# An antibody Fv against a Williamsoniiplasma DUF1904 protein

The target, a DUF1904 domain-containing protein from Williamsoniiplasma (possibly one domain of it): MPTITISGIERKRMEDLYQEIDHISEMVNVHPTKLIFLFANDEVFSIEKTIYIQVEWKQRTDKEEIFAKYLKEFFKDDGDTVSVFFTDVNDKLFVNGRRMK

The starting Fv: VH: EVQLQESGPSLVKPSQTLSLTCSVTGDSVTSGSWSWIRKFPGNKLEYMGYISYNGRTKYHPSLKSRISITRDTSKNQYYLQLNSVTTEDTATYYCASRSGDVWGAGTTVTVSS VL: DIVLTQSPATLSVTPGDSVSLSCRASQSVLIGVHWYQQKSHESPRLLIKYATELESGIPSRFSGSGSGTDFTLSINSVETEDFGMYFCQQRFKFPFTFGGGTKLEIK

In silico complex, binder last:
Amino acid sequence: MPTITISGIERKRMEDLYQEIDHISEMVNVHPTKLIFLFANDEVFSIEKTIYIQVEWKQRTDKEEIFAKYLKEFFKDDGDTVSVFFTDVNDKLFVNGRRMK
Amino acid sequence: EVQLQESGPSLVKPSQTLSLTCSVTGDSVTSGSWSWIRKFPGNKLEYMGYISYNGRTKYHPSLKSRISITRDTSKNQYYLQLNSVTTEDTATYYCASRSGDVWGAGTTVTVSS
Amino acid sequence: DIVLTQSPATLSVTPGDSVSLSCRASQSVLIGVHWYQQKSHESPRLLIKYATELESGIPSRFSGSGSGTDFTLSINSVETEDFGMYFCQQRFKFPFTFGGGTKLEIK
Repeated sequence: MPTITISGIERKRMEDLYQEIDHISEMVNVHPTKLIFLFANDEVFSIEKTIYIQVEWKQRTDKEEIFAKYLKEFFKDDGDTVSVFFTDVNDKLFVNGRRMK
Repeated sequence: EVQLQESGPSLVKPSQTLSLTCSVTGDSVTSGSWSWIRKFPGNKLEYMGYISYNGRTKYHPSLKSRISITRDTSKNQYYLQLNSVTTEDTATYYCASRSGDVWGAGTTVTVSS
Repeated sequence: DIVLTQSPATLSVTPGDSVSLSCRASQSVLIGVHWYQQKSHESPRLLIKYATELESGIPSRFSGSGSGTDFTLSINSVETEDFGMYFCQQRFKFPFTFGGGTKLEIK
């Protein structure tokens, strides 16, 4: 289950992004019910106003560029910089007590 | 296997509302996102819009004032309503999954006085 | 709206030929292009997702390439069942516009 954590935005903007879940699902080839969006509700301290995005998923190297570019376009007016980090997760995910592949 | 089947009138008069039904089998209408696409005479395709798995809709800007896509979970169907049609709305109408991997057979609708 | 221009409009070939169909976008769509086949009296059939991903059940003689604004659908050794219309579609930015199509026909 891919997890997208976003810092440095207003809650409304996370809600706006969530309305695009079908498009994101298709772009990254993940069923919408498997996508998790975490609104960090935090403050980002940086010289340039930075939106910081962490994507935790099983490796999808071929989807990283298109998703990062999509997020940049979506948030282009919300800050000066949109930074997206992708982290490959291992097979140790458990959902309701069961190991997921 | 998901299957889609369009139903509705083949002839609609100008200024009337075009109403089409798509019956979904092999999946719940709430488990997927579903679209309407039309093909004009001359092989021009237009992605009209879709209804997402949670009921939210997105419409082609040129149609936004007169299109509505809805669903009925108890019947496992979703619908197209296109108001105030003209002869330029004559087309073959397809229901399809949002991603385009499953299509109905299509239904030809003629708008004529 | 992003305009997709397909060329050539018609491509006449003999079965066994290898062919390439072009799709050009008016602005970058990254890898966000799908390819469809539509034969006479049939609905469109998805062939390629996101420029290069072959859809399940599609013969391996079909392949896609490109990124940005220039995309190609290739058919290695055309078979008689391959004749028909081919459409590209961009999926980068809604509305998801289609190209005008290329007709693949027997010479």

The site spans two helical stretches of the target. On one, the heavy chain meets Gln19, Glu20 and Asp22, and both chains reach His23 and Glu26. On the other, the light chain meets Asp62, Lys63, Ile66 and Lys69. All structures and binding outcomes here are computational predictions, and none comes from an assay.

Numbering is sequential along each chain. Antibody residues are labeled heavy or light, and unlabeled residues belong to the target. Each variant is compared with the template, the best design up to that point.

## Heavy CDR2 and light CDR1

Heavy Arg56→Ile replaces an arginine that rests against target Gln19. Predicted affinity is about the same. Isoleucine rests on Gln19 too, and the backbone of light Arg91 gains a hydrogen bond to His23. The arginine's charge appears dispensable for this contact, but the template stays as it is.

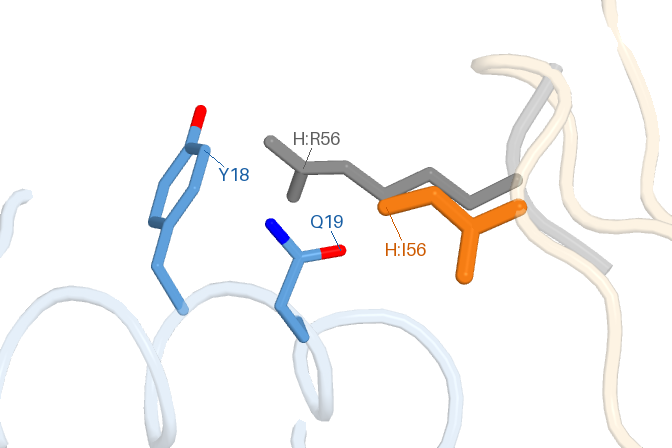
Heavy Arg56→Ile beside Tyr18 and Gln19, with the old side chain in gray, the new one in orange and target residues in blue. Dashes in these pictures mark polar contacts in a single prediction; the text follows the consensus of the predictions, so the two can differ.

Light Ile31→Val shortens a side chain that only grazes Asp62 and Ile66. The mutation is computed to be neutral and is not kept. Valine packs against Ile66, suggesting that either branched aliphatic residue suits this spot.

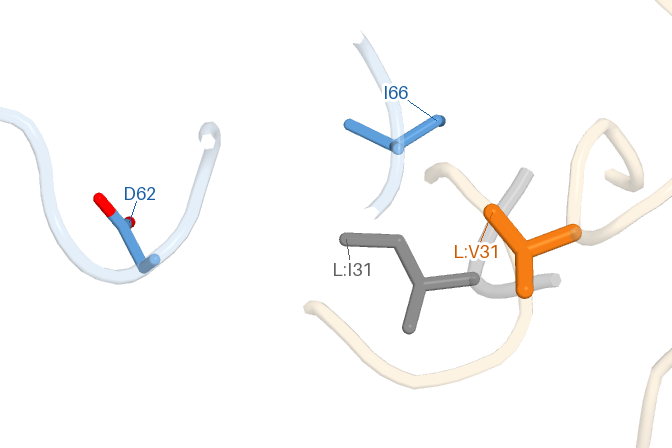
Light Ile31→Val near target Asp62 and Ile66.

Heavy Tyr53→Phe removes the hydroxyl from a ring lying on Pro32. Predicted affinity hardly moves, so tyrosine stays. Phenylalanine touches both Pro32 and Asp22, while light Phe92 reaches Tyr70 and heavy Arg98 loses its packing on His23. The hydroxyl seems to contribute little.

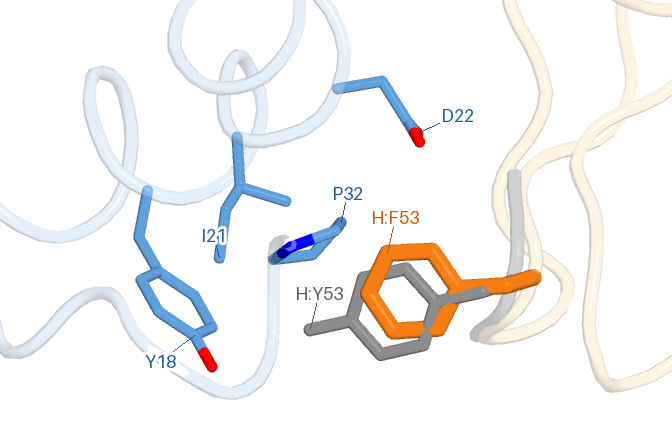
Heavy Tyr53→Phe with target Tyr18, Ile21, Asp22 and Pro32.

## The helix from Glu20 to Glu26

Heavy Arg98→Phe changes a well-connected CDR3 residue. The arginine packs on Asp22 and His23, hydrogen-bonds to His23 and the Asp22 backbone, and forms a salt bridge with Glu26. Predicted affinity is higher, and this variant becomes the template.

Phenylalanine gives up those polar bonds and lies across all three residues. Heavy Ser99 now hydrogen-bonds to Glu26, light Phe92 meets Tyr70, and a backbone hydrogen bond to His23 passes from light Phe92 to light Arg91. A rigid ring may cover this helical surface without the cost of stripping water from a charged group, especially as light Arg91 already pairs with Glu26.

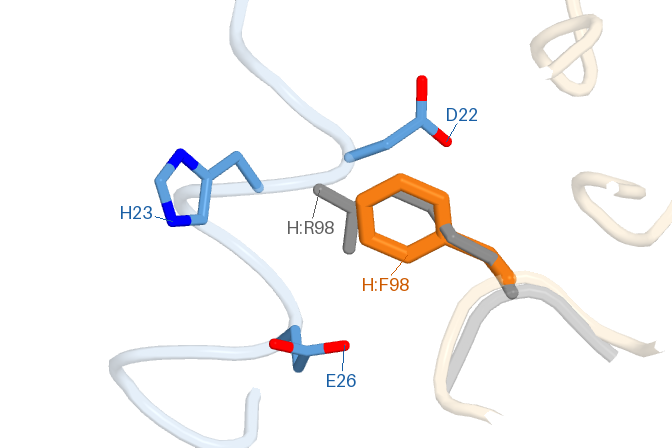
Heavy Arg98→Phe against target Asp22, His23 and Glu26.

Heavy Ser33→His + light Leu30→Val alters a serine hydrogen-bonded to Asp22 and a leucine packed against Ile66 and Lys69. The pair is computed to be strongly unfavorable. The variant has no reliably modelled binding position, so its contacts cannot be read, and this result alone cannot separate the two mutations.

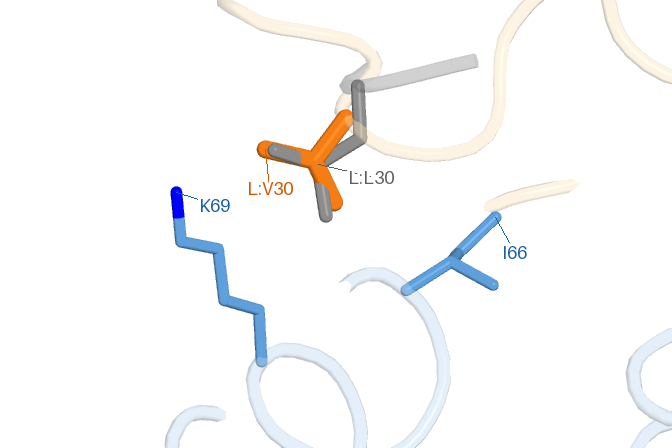
Light Leu30→Val near target Ile66 and Lys69, with the variant overlaid on the earlier design's pose.

Light Phe94→Leu changes a CDR3 residue with no consistent target contact. Predicted affinity is lower. Leucine just brushes Glu20, which does not explain the loss. The ring may support its own loop or the junction between the antibody chains.

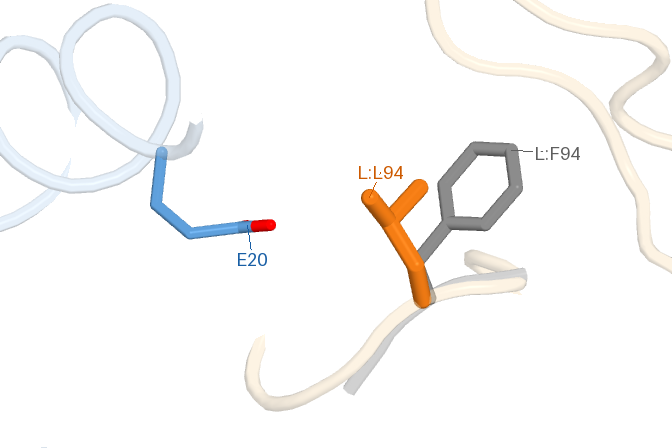
Light Phe94→Leu near target Glu20.

Heavy Ser33→His + light Phe94→Leu combines the replacement of the serine bonded to Asp22 with that of the ring lacking a steady contact. Here predicted affinity is much lower. The histidine packs on Asp22 and hydrogen-bonds to it, and the leucine again brushes Glu20. Heavy Ser52 loses its hydrogen bond to Asp22 as heavy Tyr50 gains one. The larger side chain may disturb the arrangement around the carboxylate even while bonding to it.

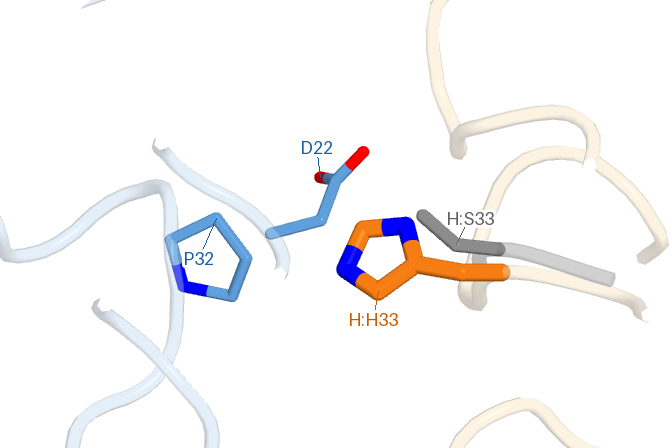
Heavy Ser33→His beside target Asp22 and Pro32, in the double variant.

Heavy Ser33→His alone tests the serine's contact with Asp22 in isolation. It is computed to be strongly unfavorable, and the binding position is again uncertain. Histidine is therefore sufficient for a loss as marked as those of both double variants, probably because it is too bulky here. The effect of light Leu30→Val remains unknown.

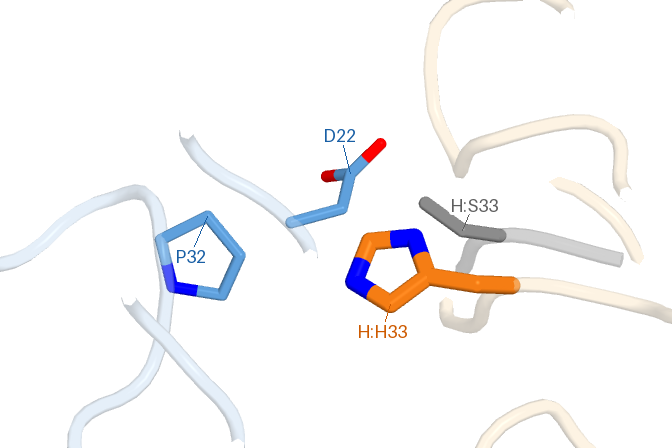
Heavy Ser33→His as a single mutation, with target Asp22 and Pro32.

## The light chain's patch around Ile66, and heavy CDR3

Light Leu30→Tyr puts an aromatic ring where leucine touches Ile66 and Lys69. Predicted affinity is much higher, and the variant takes over as the template. Tyrosine has the same two partners, so the contacts alone do not account for the gain. It may cover Ile66 and the hydrocarbon stem of Lys69 more fully, with a polar tip that tolerates the charged surroundings.

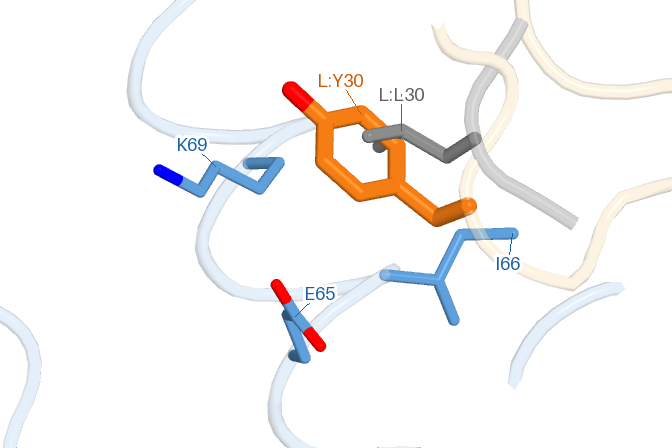
Light Leu30→Tyr with target Glu65, Ile66 and Lys69.

Heavy Phe98→Lys returns a positive charge to the position lying across Asp22, His23 and Glu26. The change is computed to be highly unfavorable. Lysine packs on Asp22 and His23 and forms a salt bridge with Glu26, while heavy Ser99 loses its hydrogen bond to that glutamate. Both cations tried here fare worse than phenylalanine, which suggests that a broad nonpolar face is worth more than another ion pair.

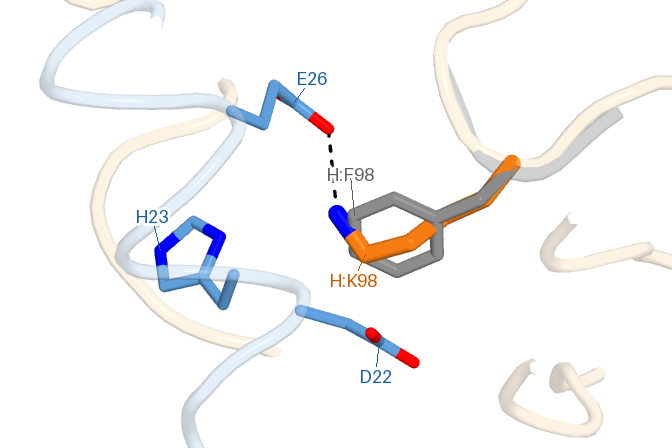
Heavy Phe98→Lys against target Asp22, His23 and Glu26.

Light Tyr30→Gln + light Lys93→Leu replaces the ring on Ile66 and Lys69, along with a lysine that pairs with Glu73 but sits near the similarly charged Lys76. Predicted affinity rises, and both mutations enter the template.

Glutamine hydrogen-bonds to Glu65 and packs on Glu65 and Ile66. Leucine packs on Tyr70 and Glu73, and light Phe92 also reaches Glu73. The gain could come from the new hydrogen bond, the wider nonpolar contact or relief of repulsion from Lys76. Neither mutation is tested alone, so the credit belongs to the pair.

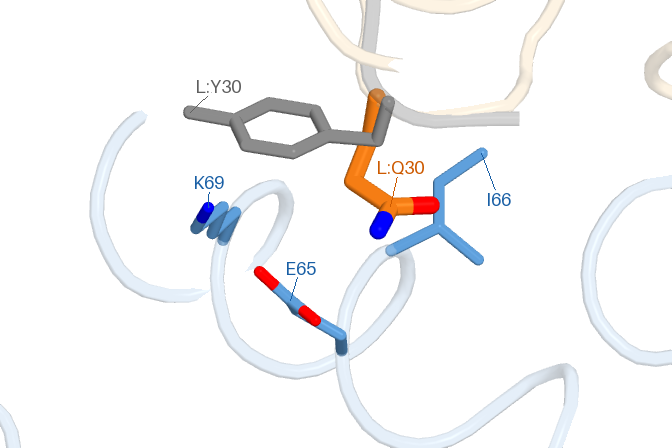
Light Tyr30→Gln with target Glu65, Ile66 and Lys69.

## The surroundings of Glu26 and Met27

Light Arg91→Ala truncates a residue that forms a salt bridge with Glu26 and hydrogen-bonds to His23 through its backbone. This is computed to be unfavorable. The backbone bond survives, light Lys49 pairs with Glu26, and light Tyr50 and light Phe92 gain hydrogen bonds. However, heavy Ser99 loses contact with Glu26, and light Gln30 loses its bond to Glu65. The arginine probably helps organize this region in a way the substitute salt bridge cannot.

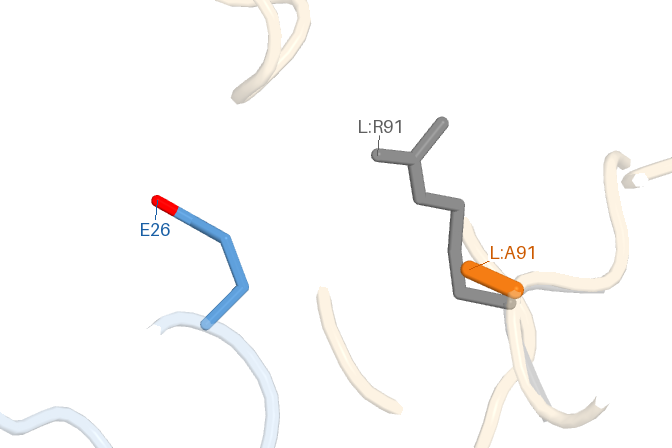
Light Arg91→Ala near target Glu26.

Light Gly32→Ile + light His34→Arg enlarges two residues that make only glancing contact, with Ile66 and Glu26 respectively. Predicted affinity falls. Isoleucine packs on Met27 and Ile66, and arginine forms a salt bridge with Glu26. The light chain gains other contacts too, but heavy Tyr53 leaves Asp22 and heavy Arg56 leaves Gln19. The added bulk may shift the Fv at the heavy chain's expense, though either mutation could be responsible.

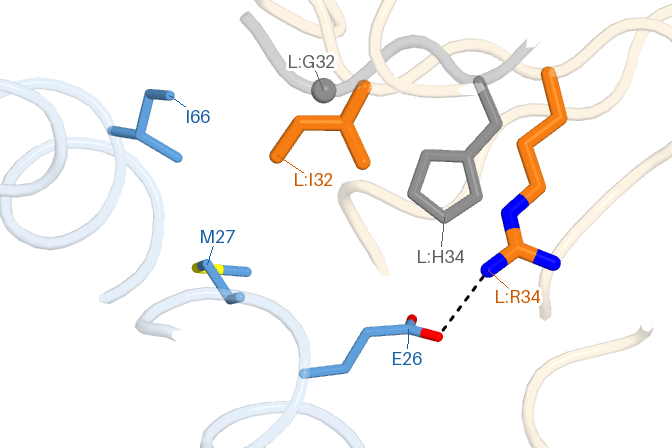
Light Gly32→Ile + light His34→Arg with target Glu26, Met27 and Ile66.

Heavy Ser99→Asn changes a serine that touches Glu26 and hydrogen-bonds to it. Predicted affinity is essentially unchanged, and serine is retained. Asparagine keeps the packing without the hydrogen bond. That bond thus seems inessential, and is unlikely to be the main explanation for the outcomes at heavy 98 or light 91.

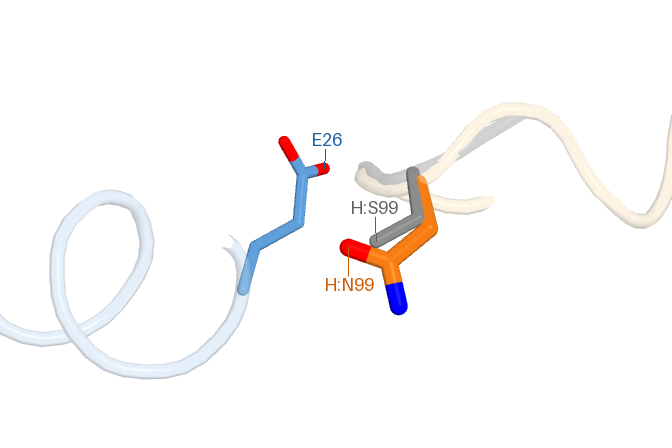
Heavy Ser99→Asn beside target Glu26.

Light Ile31→Phe enlarges a side chain that, in this template, packs on Ile66. The result is a much lower predicted affinity. The ring contacts Met27 instead, light Gln30 loses Glu65, and heavy Tyr53 loses Asp22. A space that accepts isoleucine or valine may be unable to hold a ring without moving its neighbors.

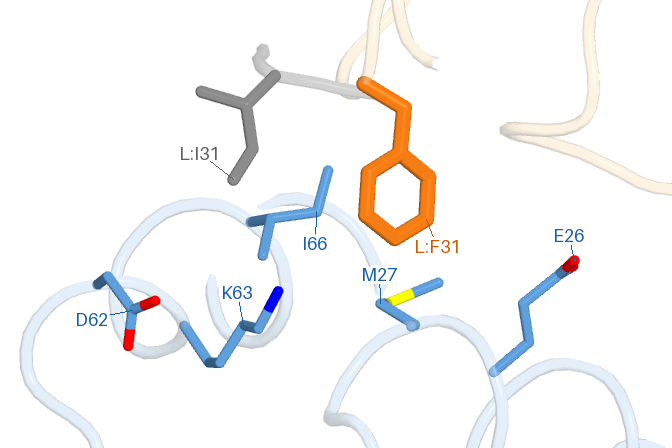
Light Ile31→Phe among target Glu26, Met27, Asp62, Lys63 and Ile66.

Heavy Phe98→Pro replaces the ring spanning Asp22, His23 and Glu26. The mutation is computed to be very unfavorable. Proline makes no lasting target contact. Despite a few new contacts elsewhere, heavy Ser33 loses its bond to Asp22 and heavy Arg56 leaves Gln19. The missing surface probably matters, and proline's constrained backbone may also reshape the loop.

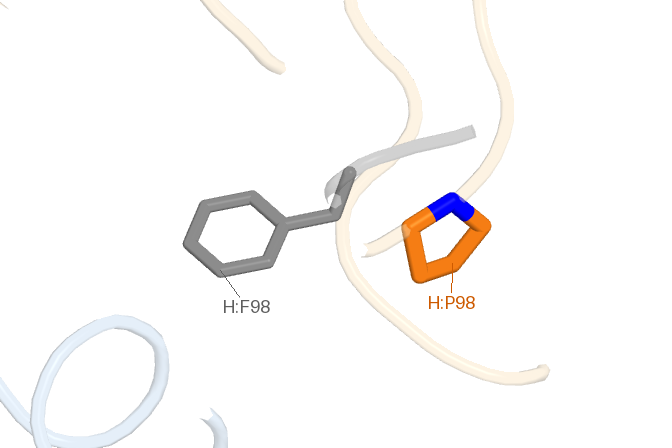
Heavy Phe98→Pro, with the old binder overlaid on the new pose and no target residue close enough to draw.

Light Ile31→Tyr places a ring with a polar tip where isoleucine meets Ile66. Predicted affinity drops sharply. Tyrosine keeps the Ile66 contact, but heavy Tyr53 loses Asp22, heavy Arg56 loses its hydrogen bond to Gln19, and heavy Ser99 no longer packs on Glu26. The two aromatics settle differently yet both disturb distant contacts, pointing to bulk as the likely problem.

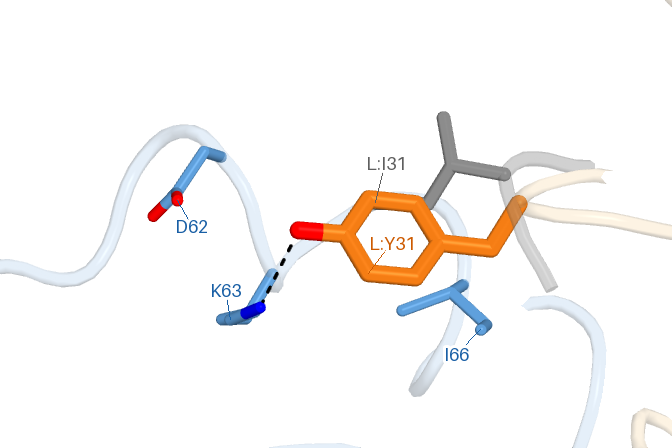
Light Ile31→Tyr with target Asp62, Lys63 and Ile66.

## The whole interface

The best design carries heavy Arg98→Phe + light Leu30→Gln + light Lys93→Leu. Its predicted affinity is much higher than that of the starting Fv, and its interface is modelled with confidence.

Its sequence: VH: EVQLQESGPSLVKPSQTLSLTCSVTGDSVTSGSWSWIRKFPGNKLEYMGYISYNGRTKYHPSLKSRISITRDTSKNQYYLQLNSVTTEDTATYYCASFSGDVWGAGTTVTVSS VL: DIVLTQSPATLSVTPGDSVSLSCRASQSVQIGVHWYQQKSHESPRLLIKYATELESGIPSRFSGSGSGTDFTLSINSVETEDFGMYFCQQRFLFPFTFGGGTKLEIK

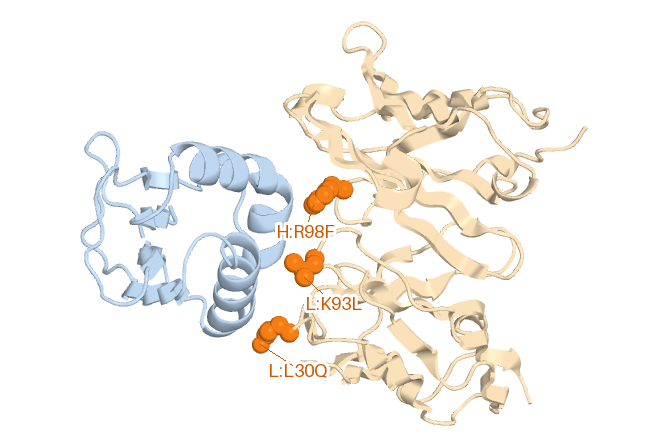
The whole final complex, with the target in pale blue, the Fv in pale orange and side chains that differ from the start as orange spheres.

On the first helix, the predictions favor an aromatic face at heavy 98 across Asp22, His23 and Glu26, with polar partners around it. Heavy Ser33 and heavy Ser52 hydrogen-bond to Asp22, while light Arg91 supplies the salt bridge to Glu26. Heavy Lys58 pairs with Glu20, light Tyr50 bonds to Glu26 and light Phe96 packs on His23, though these three are never varied. Heavy 53, 56 and 99 each tolerate the one substitution tried.

On the second helix, they favor a compact branched residue at light 31 against Ile66. At light 30, tyrosine is preferred to leucine, and glutamine does better still when accompanied by leucine at light 93. That leucine and light Phe92 cover Tyr70 and Glu73.

The predictions disfavor histidine at heavy 33, lysine or proline at heavy 98, aromatics at light 31, alanine at light 91 and the joint enlargement of light 32 and 34. They also favor keeping light Phe94, despite its lack of steady contact. Although the site is rich in acids, an added salt bridge does not ensure higher predicted affinity, and side chains that fit without displacing the rest of the interface tend to fare better.